# Reading a Nanobody Interface on Liver Fatty Acid-Binding Protein

## How the starting design sits

The target is liver-type fatty acid-binding protein, a small protein that carries fatty acids inside cells. The binder is a nanobody, a single antibody domain that makes contact mostly through three loops, CDR1, CDR2 and CDR3. Nobody has measured binding here: the structures and the outcomes alike are computed.

Target sequence: MSYTGKYEVETQENYDAFLKTIGIPDETIEKGRNFKLVTEVVQNGNDFTWNQIYPGHTVTNKFTIGQESEMETVSGKKFKTTVRLENGKLVVNFENYQHTTEIVDGKLVETSVAGGVTLKKTSKRLA

Starting nanobody sequence: QVQLQESGGGLVQPGGSLRLSCAASGTGSSISAAGWYRQAPGKERELVASIFGKIYEYYAESVEGRFTISRDNVKNTLYLQMNSLKPEDTAMYYCRDFLTKSWGQGTQVTVSS

Both chains are numbered sequentially from their first residue.

In the starting model, CDR2 does most of the work. F52 and I55 lie on a nonpolar patch of the target built from I22, F79, F94, Y97 and A114, and K54 rests against F79 and F94. E57 forms a salt bridge with the target's K77, while Y56 and Y58 cover I24 and P25. S50 hydrogen-bonds to the backbone of G23. From CDR1, S30 and S32 hydrogen-bond to N96, and A33 touches I22. From CDR3, F98 covers I22 and G23, and L99 sits on N96. Framework residue R71 pairs with E95.

Each variant below is compared with the template, meaning the best design so far. A variant that is predicted to do better becomes the new template; otherwise the template stays as it is.

## The helical turn and the N96 edge

Consider I to G at position 51 in CDR2 together with F to K at position 98 in CDR3. I51 only grazes the target's I22, while F98 packs against I22 and G23. Does the pair raise, lower or preserve binding to the target?

Result: it is predicted to lower it, by a large margin. The model finds no dependable placement for this variant, so the new contacts can't be read. Lysine brings a charge to a spot that held an aromatic ring, which may hurt, but the two replacements are not separated. The template stays.

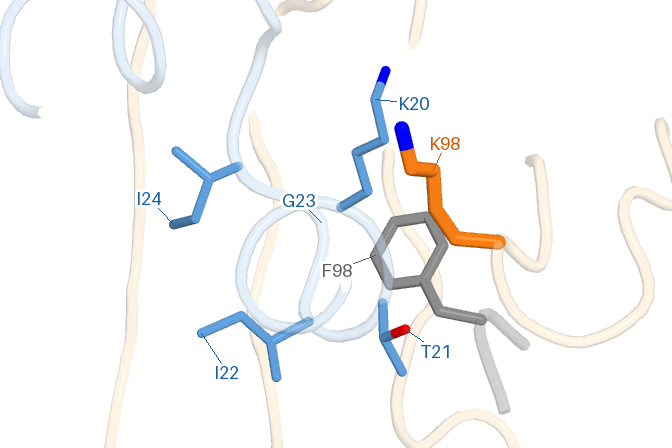
F98K beside the target's K20, T21, I22, G23 and I24, with the old side chain gray, the new one orange and the target blue. Each close-up shows one of several predicted models, with close polar atoms joined by dashes; a bond that most other predictions lack is treated as absent in the text.

Does S to T at position 30 in CDR1, with L to I at position 99 in CDR3, render the binder less effective? S30 hydrogen-bonds to the target's N96, and L99 packs on the same residue.

Result: no; the prediction is about equal. T30 now only brushes E95 and N96, without the hydrogen bond, and I99 rests on G115 instead. Both replacements are modest in size and character, which may be why little changes overall. The template stays.

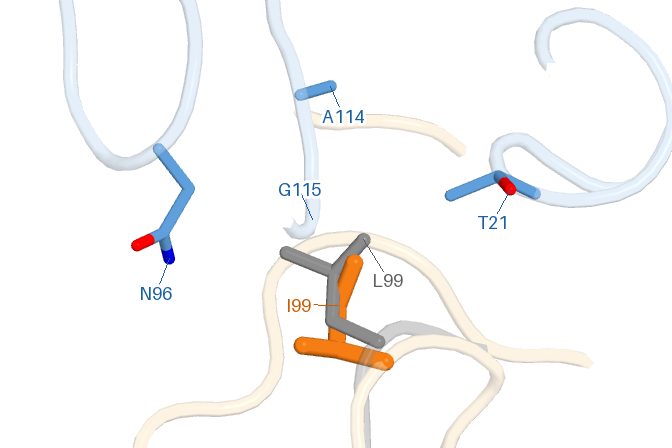
L99I beside the target's T21, N96, A114 and G115.

## CDR2 against the strands

Could you say whether K to P at position 54 plus Y to E at position 58, both in CDR2, is a favourable change? K54 packs on the target's F79 and F94, and Y58 on P25.

Result: unfavourable, by prediction. P54 keeps both phenylalanines and E58 touches I24 and P25, so the direct contacts survive. What disappears is the salt bridge between the binder's R71 and the target's E95, and that loss may contribute. Which replacement is responsible stays open, and the template is unchanged.

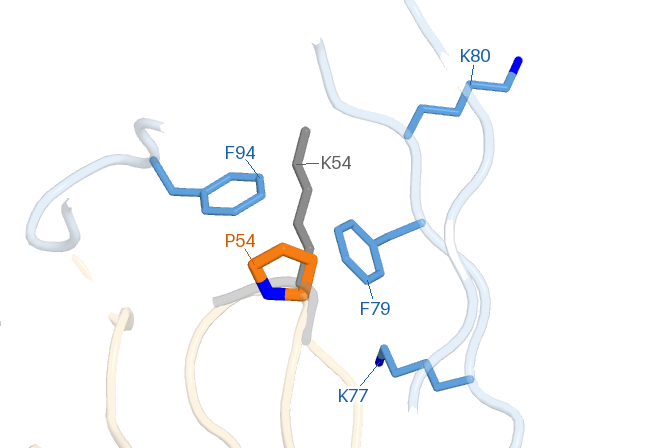
K54P beside the target's K77, F79, K80 and F94.

Consider I to L at position 55 with Y to H at position 58. I55 lies on the target's F79, F94 and Y97, and Y58 on P25. Is binding raised, lowered or preserved?

Result: roughly preserved, the model predicts. L55 keeps its three aromatic neighbours and adds T73, and H58 still covers P25, though K54 loses its contact with F94. Both positions keep their general character, nonpolar at 55 and aromatic at 58, which fits a small effect. The template stays.

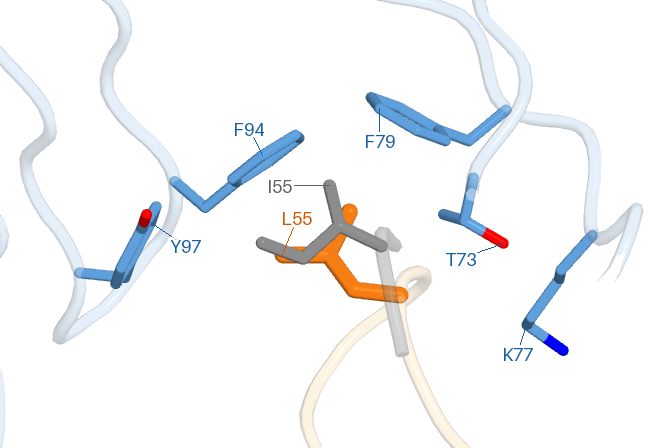
I55L, from the variant that also carries Y58H, beside the target's T73, K77, F79, F94 and Y97.

Does A to S at position 33 in CDR1, again with I to L at position 55, render the binder less effective? A33 touches the target's I22, and I55 covers F79, F94 and Y97.

Result: no, it is predicted to be more effective. The side chain of S33 hydrogen-bonds to the backbone of T21. L55 again packs on T73 as well as the three aromatics, and its own backbone hydrogen-bonds to T73. The added polar contacts may help, but the shares of the two replacements are unknown. Both are carried forward in the new template.

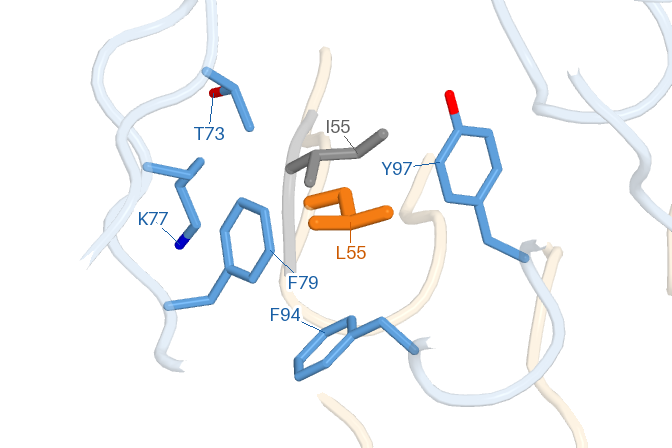
I55L, from the variant that also carries A33S, beside the target's T73, K77, F79, F94 and Y97.

## G23, K77 and the loop between them

Is S to P at position 50 in CDR2, together with F to S at position 98 in CDR3, a favourable change? S50 hydrogen-bonds to the backbone of the target's G23 and packs on it, and F98 packs on T21 and G23.

Result: strongly unfavourable in the prediction. No trustworthy pose emerges. Proline's side chain cannot hydrogen-bond and serine is far smaller than phenylalanine, so either replacement could weaken the grip around G23. The template stays.

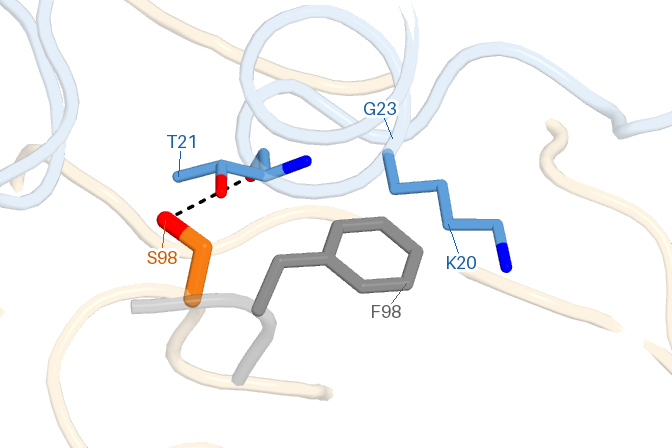
F98S beside the target's K20, T21 and G23.

Consider E to Y at position 57 in CDR2 with F to L at position 98 in CDR3. E57 packs on the target's K77 and forms a salt bridge with it, while F98 packs on T21 and G23. What happens to binding?

Result: it is predicted to fall a long way, and the model cannot place the variant reliably. Tyrosine has no negative charge to offer K77, and leucine is nonpolar but lacks the aromatic ring. The two effects remain tangled, and the template stays.

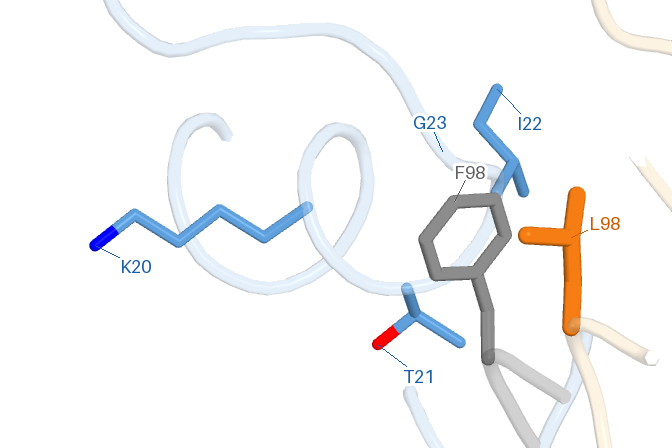
F98L beside the target's K20, T21, I22 and G23.

Does K to E at position 54 in CDR2, on its own, render the binder less effective? K54 packs on the target's F94, and its backbone hydrogen-bonds to E95.

Result: yes, less effective, according to the model. E54 merely skims T73, K77 and F79, and the earlier contacts are gone. A negative side chain close to the target's E95 may be repelled. The template keeps K54.

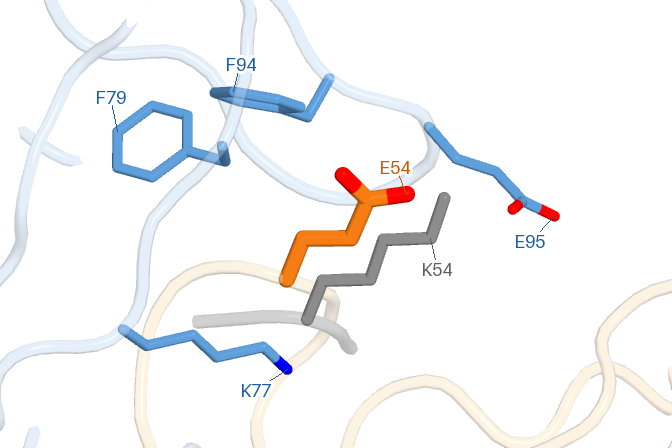
K54E beside the target's K77, F79, F94 and E95.

Would S to R at position 32 in CDR1 plus Y to V at position 56 in CDR2 be favourable? S32 hydrogen-bonds to the target's N96, and Y56 packs on I24.

Result: no, markedly unfavourable by prediction. The pose is too uncertain to show what R32 and V56 do. Arginine is much bulkier than serine, and valine gives up an aromatic ring, so either could be at fault. The template stays.

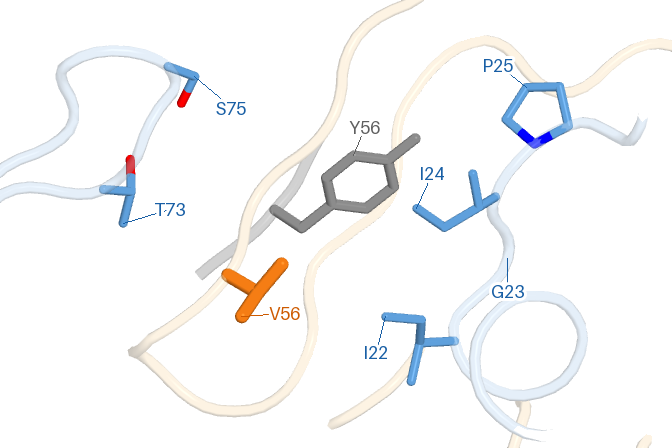
Y56V beside the target's I22, G23, I24, P25, T73 and S75.

## The nonpolar centre of CDR2

Consider G to I at position 53 with E to D at position 57. G53 lightly touches the target's E95, and E57 packs on K77 and pairs with its charge. Does this raise, lower or preserve binding?

Result: it raises it, the model predicts. I53 now packs on F94 and Y97, and D57 keeps the salt bridge with K77. A nonpolar side chain facing two aromatic residues is a plausible source of the gain, though the pair was tested together. Both replacements join the template.

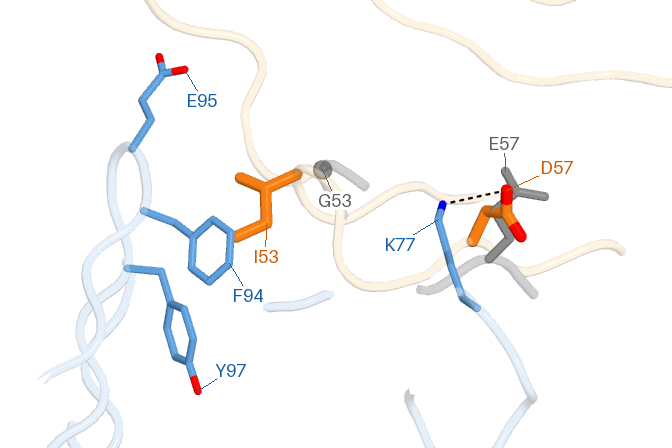
G53I and E57D beside the target's K77, F94, E95 and Y97.

Does I to A at position 53 render the binder less effective? In the template, I53 packs on the target's F94 and Y97.

Result: yes, much less effective in the prediction. A53 only grazes F94 and E95, so most of the nonpolar contact is lost. That may not be the whole story, because an earlier template held its pose with glycine here, alongside E57. The template keeps I53.

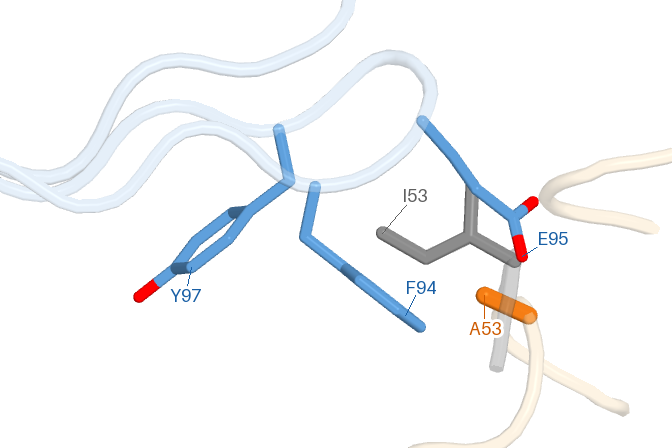
I53A beside the target's F94, E95 and Y97.

Is S to T at position 33 in CDR1 a favourable change? S33 hydrogen-bonds to the backbone of the target's T21.

Result: unfavourable, by prediction. T33 packs on I22 and the bond to T21 is gone. Nearby, S32 stops packing on N96 and F52 no longer reaches A114. Threonine has a hydroxyl too, so its extra bulk is the likelier problem. The template keeps S33.

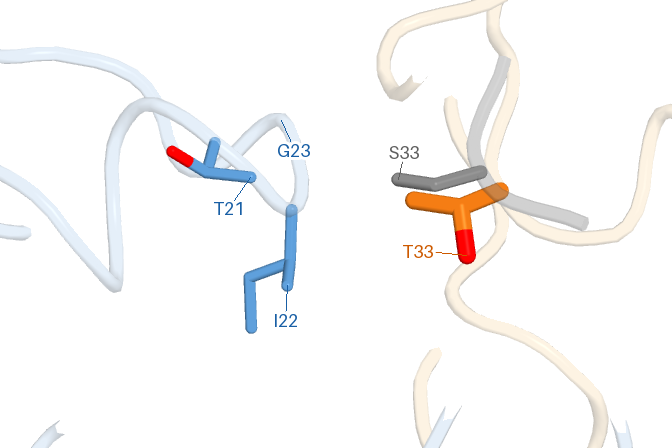
S33T beside the target's T21, I22 and G23.

Consider L to E at position 55 with D to L at position 57. L55 packs on the target's F79, F94 and Y97, and D57 forms the salt bridge with K77. Where does binding go?

Result: sharply down, the model predicts, with no reliable pose to inspect. The pair puts a charge where the patch is nonpolar and removes the charge that faces K77. Either could be costly, and this variant cannot say which. The template stays.

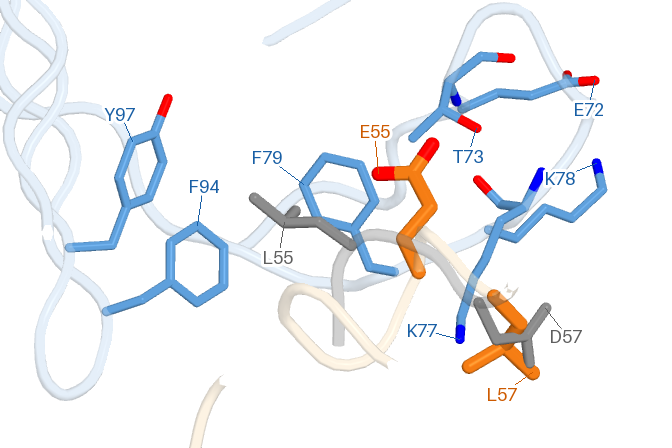
L55E and D57L, laid onto the earlier design's pose, beside the target's E72, T73, K77, K78, F79, F94 and Y97.

Does F to Y at position 52 in CDR2 render the binder less effective? F52 packs on the target's I22, Y97 and A114.

Result: yes, far less effective in the prediction. Yet Y52 keeps all three contacts and adds hydrogen bonds to N96, to both its side chain and its backbone. S32 loses its packing on N96 and Y56 its packing on I24, but the contacts do not clearly explain so large a drop. The template keeps F52.

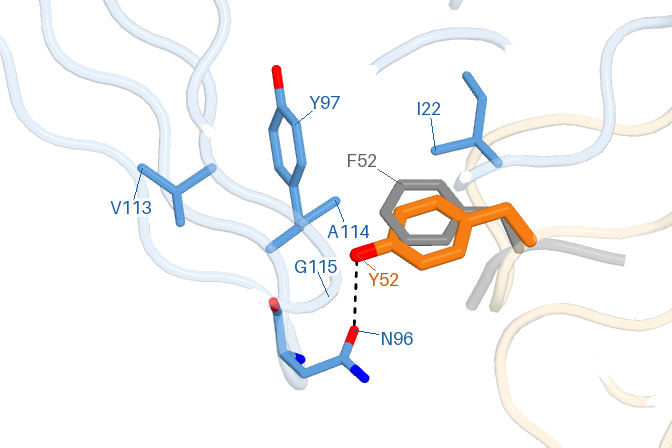
F52Y beside the target's I22, N96, Y97, V113, A114 and G115.

Would L to N at position 55, with F to H at position 98, be favourable? L55 covers the target's F79, F94 and Y97, and F98 packs on G23.

Result: no, very unfavourable by prediction. N55 only skims T73 and S75, while H98 still packs on G23. S30 gains E95, S33 shifts its hydrogen bond from the backbone of T21 to that of I22, and S50 loses its bond to G23. Polar asparagine probably suits the aromatic patch poorly, but H98 may share the blame. The template stays.

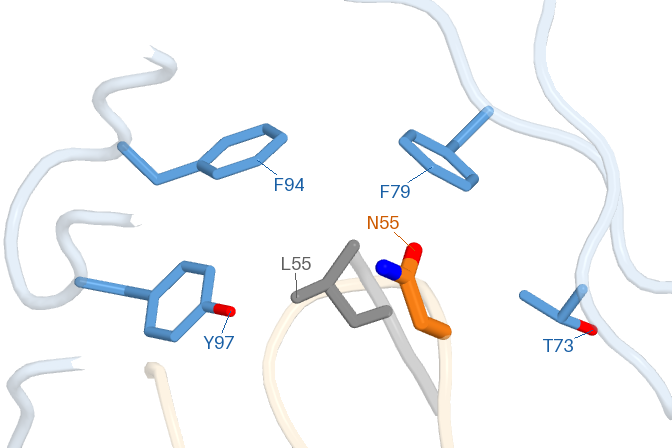
L55N beside the target's T73, F79, F94 and Y97.

## CDR3 on the N96 edge

Consider L to F at position 99 in CDR3. L99 packs on the target's N96 and G115. Does the replacement raise, lower or preserve binding?

Result: it is predicted to raise it. F99 holds N96 and G115 and also reaches T21 and A114. The larger ring probably covers more of this surface, and since nothing else changes, the gain belongs to this replacement. F99 enters the template.

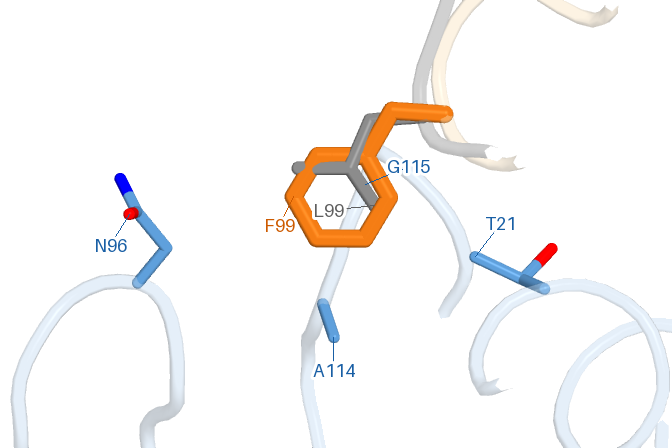
L99F beside the target's T21, N96, A114 and G115.

## The tyrosines over I24 and P25

Does Y to I at position 58 in CDR2 render the binder less effective? Y58 packs on the target's P25.

Result: yes, much less effective, the model predicts, and it gives no dependable pose. Isoleucine is nonpolar but has no aromatic ring, which may be what P25 needs. The template keeps Y58.

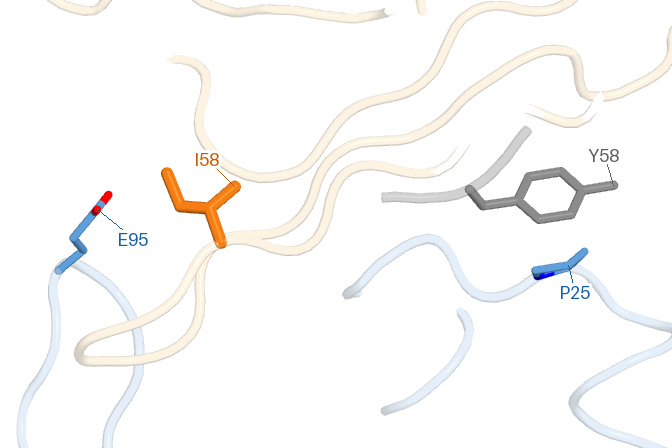
Y58I, laid onto the earlier design's pose, beside the target's P25 and E95.

Is Y to N at position 56 in CDR2 a favourable change? Y56 packs on the target's I24.

Result: strongly unfavourable in the prediction, again without a pose to trust. Asparagine is small and polar, a likely poor match for nonpolar I24. The template keeps Y56.

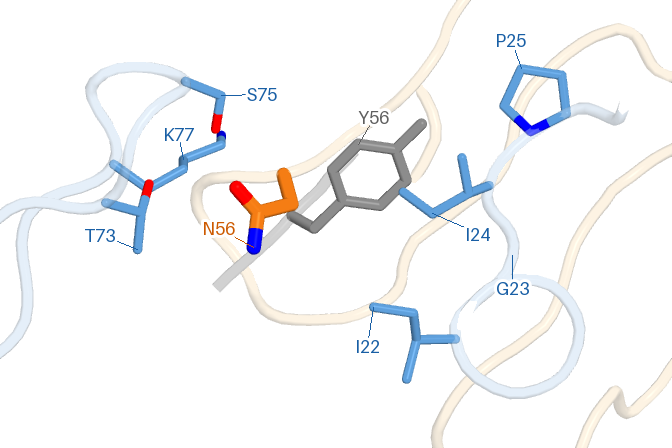
Y56N, laid onto the earlier design's pose, beside the target's I22, G23, I24, P25, T73, S75 and K77.

Consider Y to V at position 58, with the template's Y58 still resting on the target's P25. Is binding raised, lowered or preserved?

Result: lowered, by prediction. V58 does stay on P25, so the contact survives in name, but a smaller side chain without a ring probably covers less of it. The template keeps Y58.

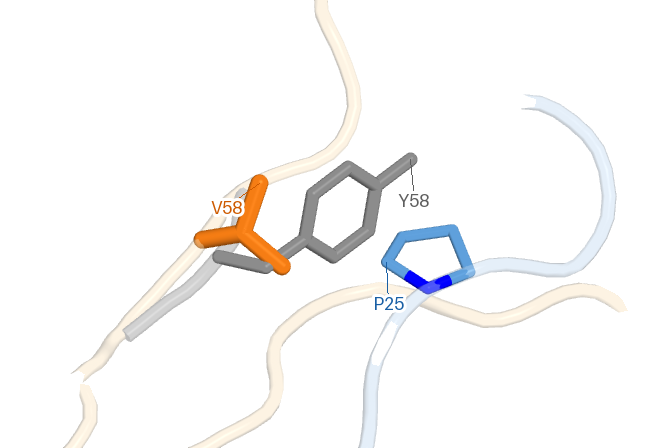
Y58V beside the target's P25.

## The finished design

The best design is the template that gained F99. It differs from the start by A33S, G53I, I55L, E57D and L99F, and is predicted to bind far better than the starting design, with a confidently modelled interface.

Final nanobody sequence: QVQLQESGGGLVQPGGSLRLSCAASGTGSSISSAGWYRQAPGKERELVASIFIKLYDYYAESVEGRFTISRDNVKNTLYLQMNSLKPEDTAMYYCRDFFTKSWGQGTQVTVSS

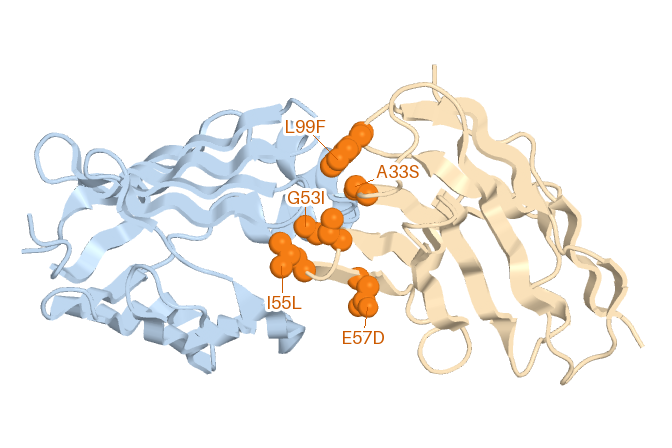
The whole final complex, with the target pale blue, the binder pale orange and the side chains that differ from the start shown as orange spheres.

## What this target wants from a binder

The predictions favor a nonpolar CDR2 centre over the target's F79, F94 and Y97. Leucine or isoleucine serves at 55, while glutamate and asparagine there appear only in losing pairs. Isoleucine suits 53, where alanine alone costs a great deal. Position 52 wants phenylalanine: even tyrosine is predicted to be much worse, for reasons the contacts leave unclear.

Around that centre, charge should be matched. An acidic residue at 57 faces K77, and the two variants without one do badly, though each carries a second replacement. Lysine at 54 is preferred to glutamate near E95, and R71, never varied, pairs with E95.

Over I24 and P25, tyrosine is the safe choice at 56 and 58. Asparagine at 56 is costly, as are isoleucine and valine at 58; histidine at 58 is tolerated alongside I55L.

At the T21, G23 and N96 edge, serine fits 33, where threonine is worse, and phenylalanine improves 99. Phenylalanine at 98 and serine at 50 and 32 also look worth keeping, but their replacements were tried only in pairs, so that advice is less certain. What to avoid, in short, is charge or polarity on the aromatic patch, lost aromatic rings over I24 and P25, and extra bulk at 33.